# Side-chain replacements in a minibinder for beta-crystallin B3

The target is beta-crystallin B3 from perching birds (Passeriformes), a member of a family of eye lens proteins. Its binding site combines a short strand, a small helix and neighbouring loops.

Target sequence: MTEQQSPPEQMATGEGAGERGGTYKVTLYELENFQGKRCELTEELPNITEKEMEKVGSIQVESGPWLGFERQAYAGEQFVLEKGDYPRWDSWSNSHSSDSLMSIRPIQIDSADHKIHLFENAGYTGRKMEIVDDDVPSLWAHGFQDRVASVKALNGTWVGYEYPGYRGRQHVFEKGEYRHWNEWDANQPLIQSVRRVRDQQWHQRGSFENS

Starting binder, 73 residues: PPRKTFNIKVNGKLTDDLIEGIEIVLEMLEKGEVAKGSVILIEIGDEEEMIIFTPENREEIKKKLREILKKYQ

Predicted starting complex, target first:
């Protein structure tokens, strides 16, 4: 059963690397398959109606990553949007529970290093799993299968998923501490896979440009 | 701290987990640990309310959360 779509991997719309030159660029389309009214963004948008757009049917991320939200004001279900093409709502809605995207903002990843601690109970107690510069497609395979009720994201930005294999609802963990599962817009303490949010950054030595 | 969405979903009587979560949000509000622009999403049955946190509405949010604890516990 292949109801879920993998994150867009190779949208070869350009040969140039997505440069992390301090810019973020995404295009929203009202209709599927990049049709209809379009809106190009380089900064956060708390409500698509501010751009006279009633809905979002497809998305092209030229440079990111971005975090989309079901509701205005960056609320509701979260959708991780990495560089690539999203031709229909179910390519960004991993839960397939809502076709609504009403707000969107860039994800500013604080570090190339990624470290996260997952805890069984709220308040950073119970069993602990430490993940360093790695992705975990199955917490169950590591014996950490019951609950994730608190999280410390020490570096980088992470996305947790309800089910193994990066499936189900997405919950983003920016650098910070999450003492209880309600702090990542969840209604239960369920995460069974976790991965790093990808910044398709250009590999460049030294300071190359300012934005 | 990052802007967060705090999800409080009430279907009948509050579970111990949700009571703990609400009490933590109250403590965070009191200590100034909730970032401006964070969202408190309250869903009770089929009703929902979305509140965008600002320093000016802190006490209003605390009052709503305490009322939920009182009513649904």
């Amino acid at each position: 059963m292949t109801e879920q779509q993998s994150p867009p991997e190779q949208m070869a719309t350009g040969e140039g690397a997505g440069e992390r030159g301090g810019t973020y660029k995404v295009t929203l389309y009202e209709l599927e398959n990049f049709q209809g009214k379009r809106c190009e963004l380089t900064e956060e948008l708390p409500n698509i109606t501010e751009k006279e757009m009633e809905k979002v049917g497809s998305i092209q991320v030229e440079s990111g990553p971005w975090l989309g939200f079901e509701r205005q004001a960056y609320a509701g279900e979260q959708f991780v949007l990495e560089k690539g093409d999203y031709p229909r709502w179910d390519s960004w809605s991993n839960s397939h529970s809502s076709d609504s995207l009403m707000s969107i903002r860039p994800i500013q990843i604080d570090s190339a290093d990624h470290k996260i601690h997952l805890f069984e109970n709220a308040g950073y107690t119970g069993r602990k799993m430490e993940i360093v510069d790695d992705d975990v497609p199955s917490l169950w395979a590591h014996g950490f299968q019951d609950r994730v009720a608190s999280v410390k994201a020490l570096n980088g930005t992470w996305v947790g998923y309800e089910y193994p294999g990066y499936r189900g609802r997405q919950h983003v963990f920016e650098k910070g501490e999450y003492r209880h599962w309600n702090e990542w817009d969840a209604n239960q303490p369920l995460i069974q896979s976790v991965r790093r949010v990808r910044d398709q950054q250009w590999h460049q030595r030294g300071s190359f440009e300012n934005s | 701290p990052p802007r967060k969405t705090f999800n409080i979903k009430v279907n009948g009587k509050l579970t111990d987990d949700l009571i703990e979560g609400i009490e933590i949000v109250l403590e965070m509000l009191e200590k100034g640990e909730v970032a401006k622009g964070s969202v408190i999403l309250i869903e009770i049955g089929d009703e929902e309310e979305m509140i965008i946190f600002t320093p000016e509405n802190r006490e209003e949010i605390k009052k709503k959360l305490r009322e939920i604890l009182k009513k649904y516990q």

The binder's first strand and first helix lie against target residues around E177 to N187, while its other strands reach the target loop from R71 to A75. Every structure and outcome here is computed by a prediction model, with nothing measured in an assay. Each round alters the binder, starting from the running best.

## Round 1: F6H

What does F6H do in the first strand? The design ranks far lower and is dropped. Binder F6 rests against target E183, but with histidine the model cannot place the binder reliably. A polar ring may be a poor substitute for the hydrophobic one.

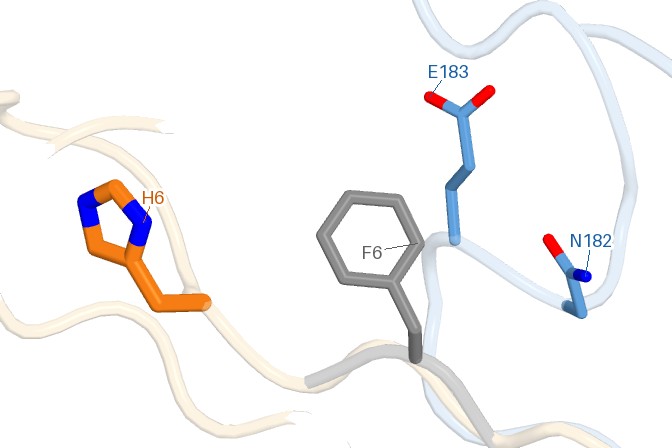
F6H overlaid on the earlier pose near target N182 and E183, with the old side chain gray, the new one orange and target residues blue. Dashes in these pictures mark polar contacts in a single prediction; the text follows the consensus of the predictions, so the two can differ.

## Round 2: D17N and E27P

How do D17N and E27P fare in the first helix? The pair ranks far worse and is discarded. Binder D17 and E27 form salt bridges with target R147 and R179, respectively, and the variant has no dependable binding position. Both charges vanish and proline can disrupt a helix, so either replacement could be responsible.

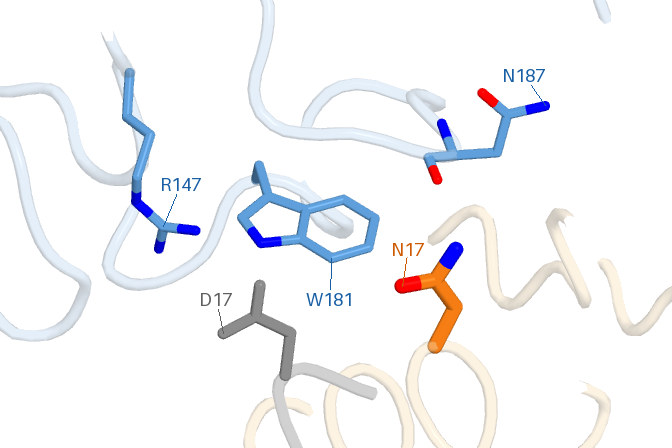
D17N overlaid on the earlier pose, with target R147, W181 and N187.

## Round 3: K4R and E43R

What follows from K4R in the first strand and E43R in the second? The modelled interface improves, making this the running best. Like the lysine before it, binder R4 hydrogen-bonds to the target's E177 backbone, lies against Y178 and pairs with E183. Binder R43 only grazes the target, where E43 had no lasting contact. Elsewhere, binder M50 gains contact with target Q72, while binder T5 loses its hold on target D185. These shifts do not clearly explain the gain, and neither replacement can be credited alone.

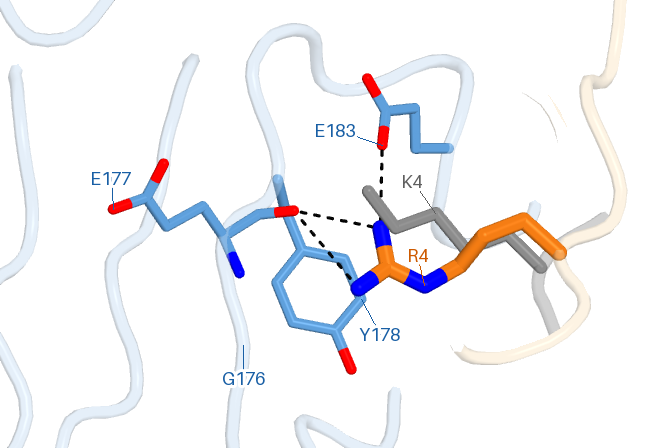
K4R beside target G176, E177, Y178 and E183.

## Round 4: L18R

What about L18R in the first helix? This design ranks higher and becomes the running best. The leucine makes no persistent target contact, whereas arginine lies against target W181 and hydrogen-bonds to the backbone of target N187. Its length and hydrogen-bond donors plausibly let it engage both. Binder D17 also gains a hydrogen bond to target H180.

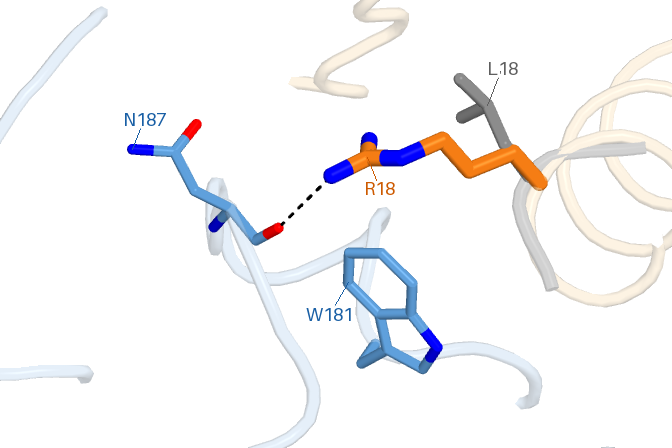
L18R with target W181 and N187.

## Round 5: F6L and E48K

How does the binder take F6L with E48K, in the first and third strands? The modelled interface deteriorates sharply, and neither is kept. Binder L6 still touches target E183, but position 48 trades its salt bridge with target R71 for a close approach of positive charges. Repulsion is a likely contributor, though this round cannot separate the replacements.

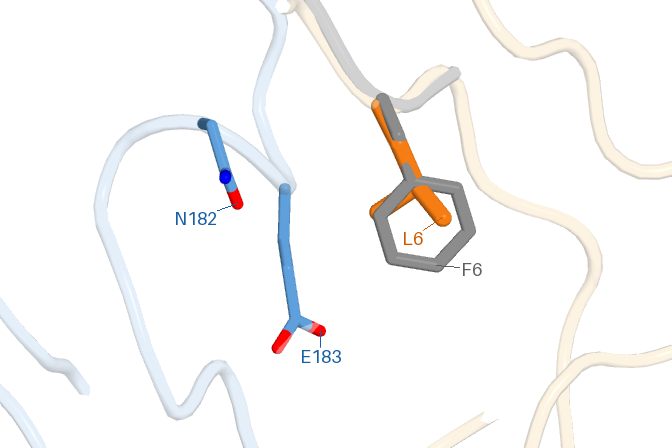
F6L near target N182 and E183.

## Round 6: G21T and V25Y

What happens with G21T and V25Y in the first helix? The result ranks far lower, leaving the running best unchanged. Binder G21 hydrogen-bonds through its backbone to target N182, which binder V25 just brushes. The variant cannot be positioned with confidence, perhaps because one or both larger side chains crowd this close approach.

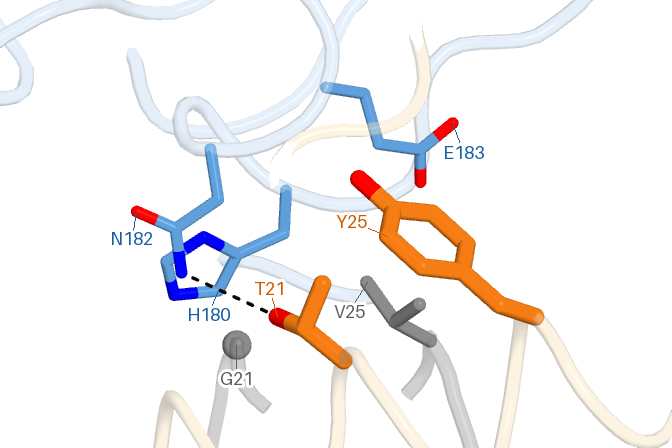
G21T and V25Y with target H180, N182 and E183.

## Round 7: E23K and V25M

Do E23K and V25M, also in the first helix, change the prediction? The ranking stays about level, and the pair is not adopted. Position 23 has no sustained target contact before or after, and M25 gives up only a glancing touch on target N182. Both positions seem peripheral.

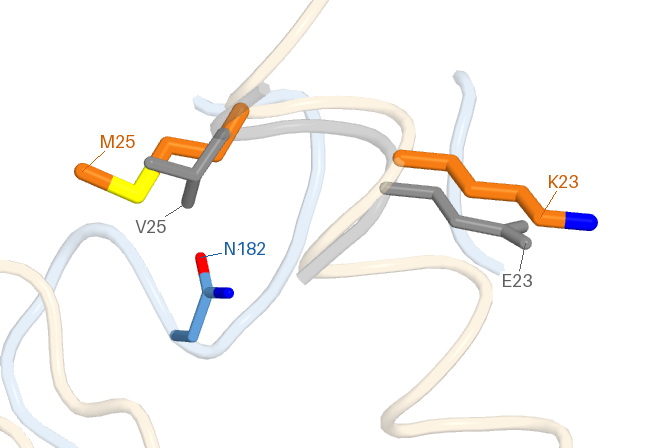
V25M and E23K, with target N182.

## Round 8: F6L

What does F6L do alone? It ranks worse and is set aside. Leucine preserves the contact with target E183, so the contacts do not explain the decline. Given the histidine result, phenylalanine's large nonpolar ring may fit best here. The steeper fall in round 5 suggests that E48K carries its own cost.

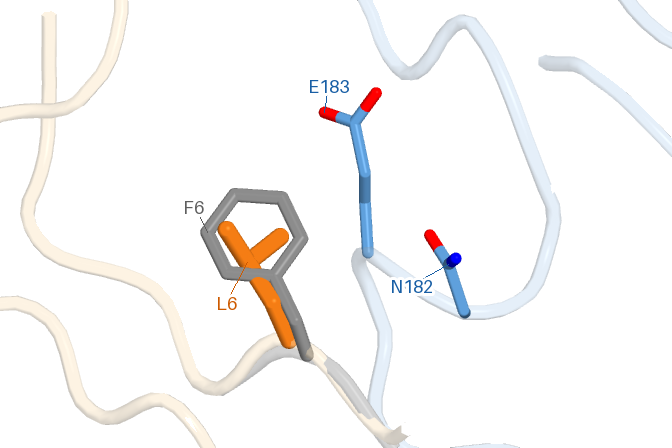
F6L alongside target N182 and E183.

## Round 9: P2K and E23K

How does P2K, in the N-terminal loop, fare with E23K? The design is predicted to bind more tightly and takes over as the running best. Proline has no regular target partner, while lysine lies against target E174 and forms a salt bridge with it. Binder K23 stays clear of the target. Binder N7 and G21 gain hydrogen bonds to target D185 and H180, respectively. The new salt bridge is a plausible cause, but P2K is not tested alone.

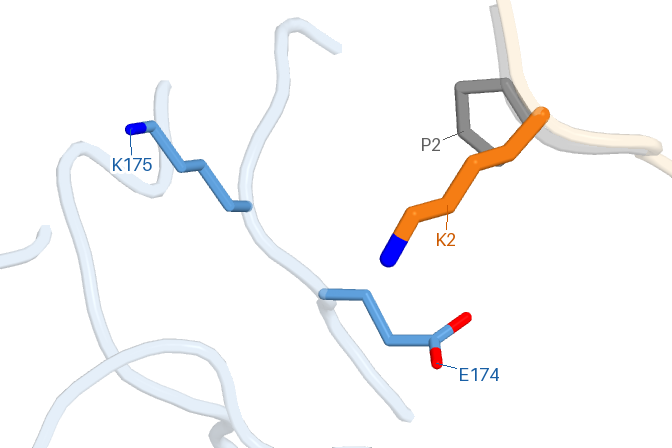
P2K with target E174 and K175.

## Round 10: D17I

What comes of D17I in the first helix? The design ranks far worse and goes no further. Aspartate pairs with target R147 and hydrogen-bonds to target H180 and W181; isoleucine merely rests against W181. Hydrophobic contact apparently cannot replace that polar network.

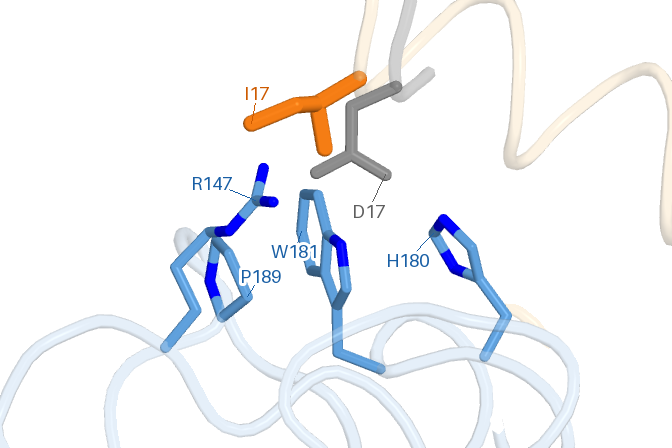
D17I among target R147, H180, W181 and P189.

## Round 11: I24Q and E48D

What is the effect of I24Q in the first helix with E48D in the third strand? The modelled interface deteriorates, so the running best stands. Glutamine retains isoleucine's contact with target R179 but loses target H180, and binder E27 no longer pairs with R179. The shorter D48 still bridges to target R71. Looser helix packing may be the cause, though neither replacement is isolated.

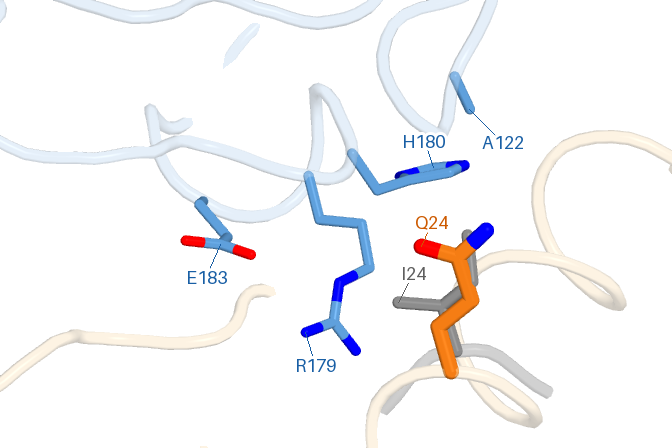
I24Q with target A122, R179, H180 and E183.

## Round 12: K2H and R18M

How do K2H in the N-terminal loop and R18M in the first helix compare? Together they rank lower and are not retained. Binder H2 still touches target E174 and gains a hydrogen bond to the target's K175 backbone, but the salt bridge disappears, as expected for a mostly uncharged side chain. Binder M18 stays against target W181 without bonding to N187. Either loss could matter.

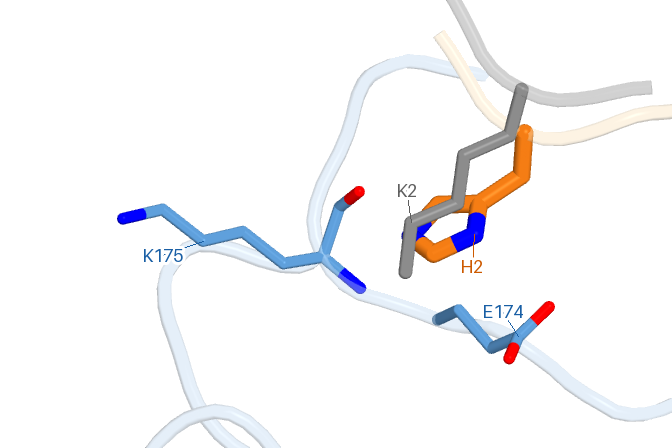
K2H next to target E174 and K175.

## Round 13: R18M

And R18M by itself? Predicted binding is weaker, so arginine stays. Methionine touches target W181 but cannot donate the hydrogen bond to the target's N187 backbone, suggesting that packing is only part of arginine's value. This replacement could account for round 12, leaving the effect of K2H uncertain.

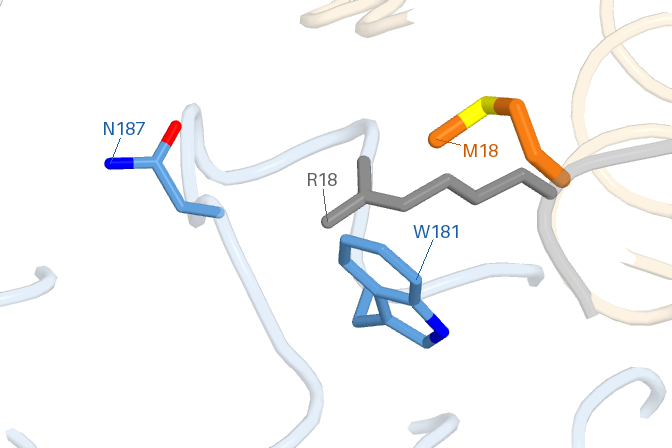
R18M with target W181 and N187.

## Round 14: R18D

What does R18D bring to the same position? The variant ranks worse and is dropped. The short aspartate engages neither target W181 nor N187, and neighbouring binder D17 loses hydrogen bonds to target H180 and W181. This fits a preference for a long hydrogen-bond donor.

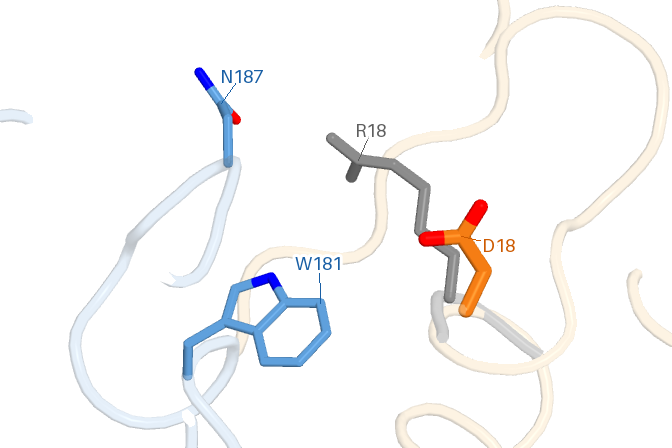
R18D near target W181 and N187.

## Round 15: M50K

How does M50K fare in the third strand? It ranks lower and is not kept. Methionine skims target Q72, A73 and A75, while lysine hydrogen-bonds to the Q72 backbone. Farther away, binder G21 loses its bond to target H180. The local contacts leave the decline unexplained, and show that an added hydrogen bond need not help.

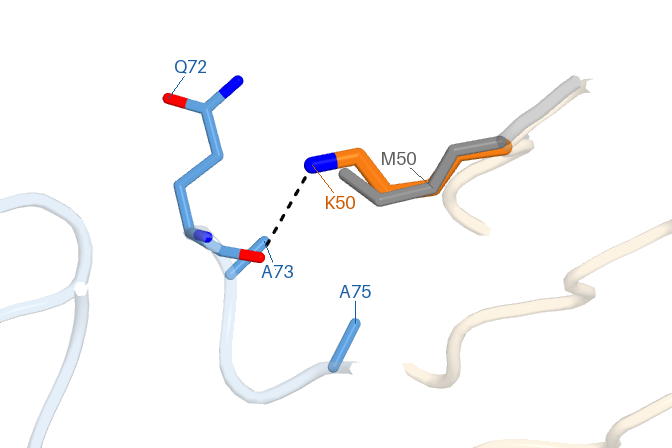
M50K with target Q72, A73 and A75.

## What the predictions favor

The overall best is the round 9 design, carrying P2K, K4R, L18R, E23K and E43R. It ranks far higher than the start, and its interface is predicted with confidence.

Final binder: PKRRTFNIKVNGKLTDDRIEGIKIVLEMLEKGEVAKGSVILIRIGDEEEMIIFTPENREEIKKKLREILKKYQ

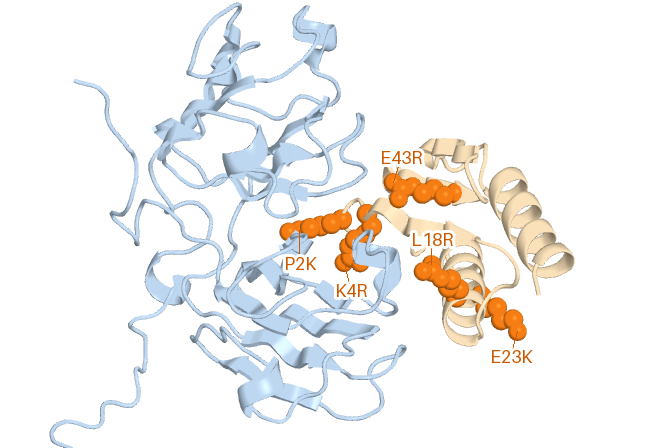
The final complex, with the target pale blue, the binder pale orange and side chains that differ from the start as orange spheres.

In the binder's first helix, the predictions favor aspartate at 17, facing target R147, H180 and W181, and arginine at 18, reaching target W181 and N187. Phenylalanine is preferred at 6, beside target E183, with binder N7 hydrogen-bonding along the adjoining target surface.

Paired replacements give less certain support for glycine at 21, a hydrophobic side chain at 24 and complementary charges around the site: positive at binder 2 and 4 for target E174 and E183, negative at binder 27 and 48 for target R179 and R71.

The predictions argue against histidine or leucine at 6, losing the charge at 17, methionine or aspartate at 18, and lysine at 50. Bulk at 21, proline in the helix and a positive charge at 48 are probably also best avoided.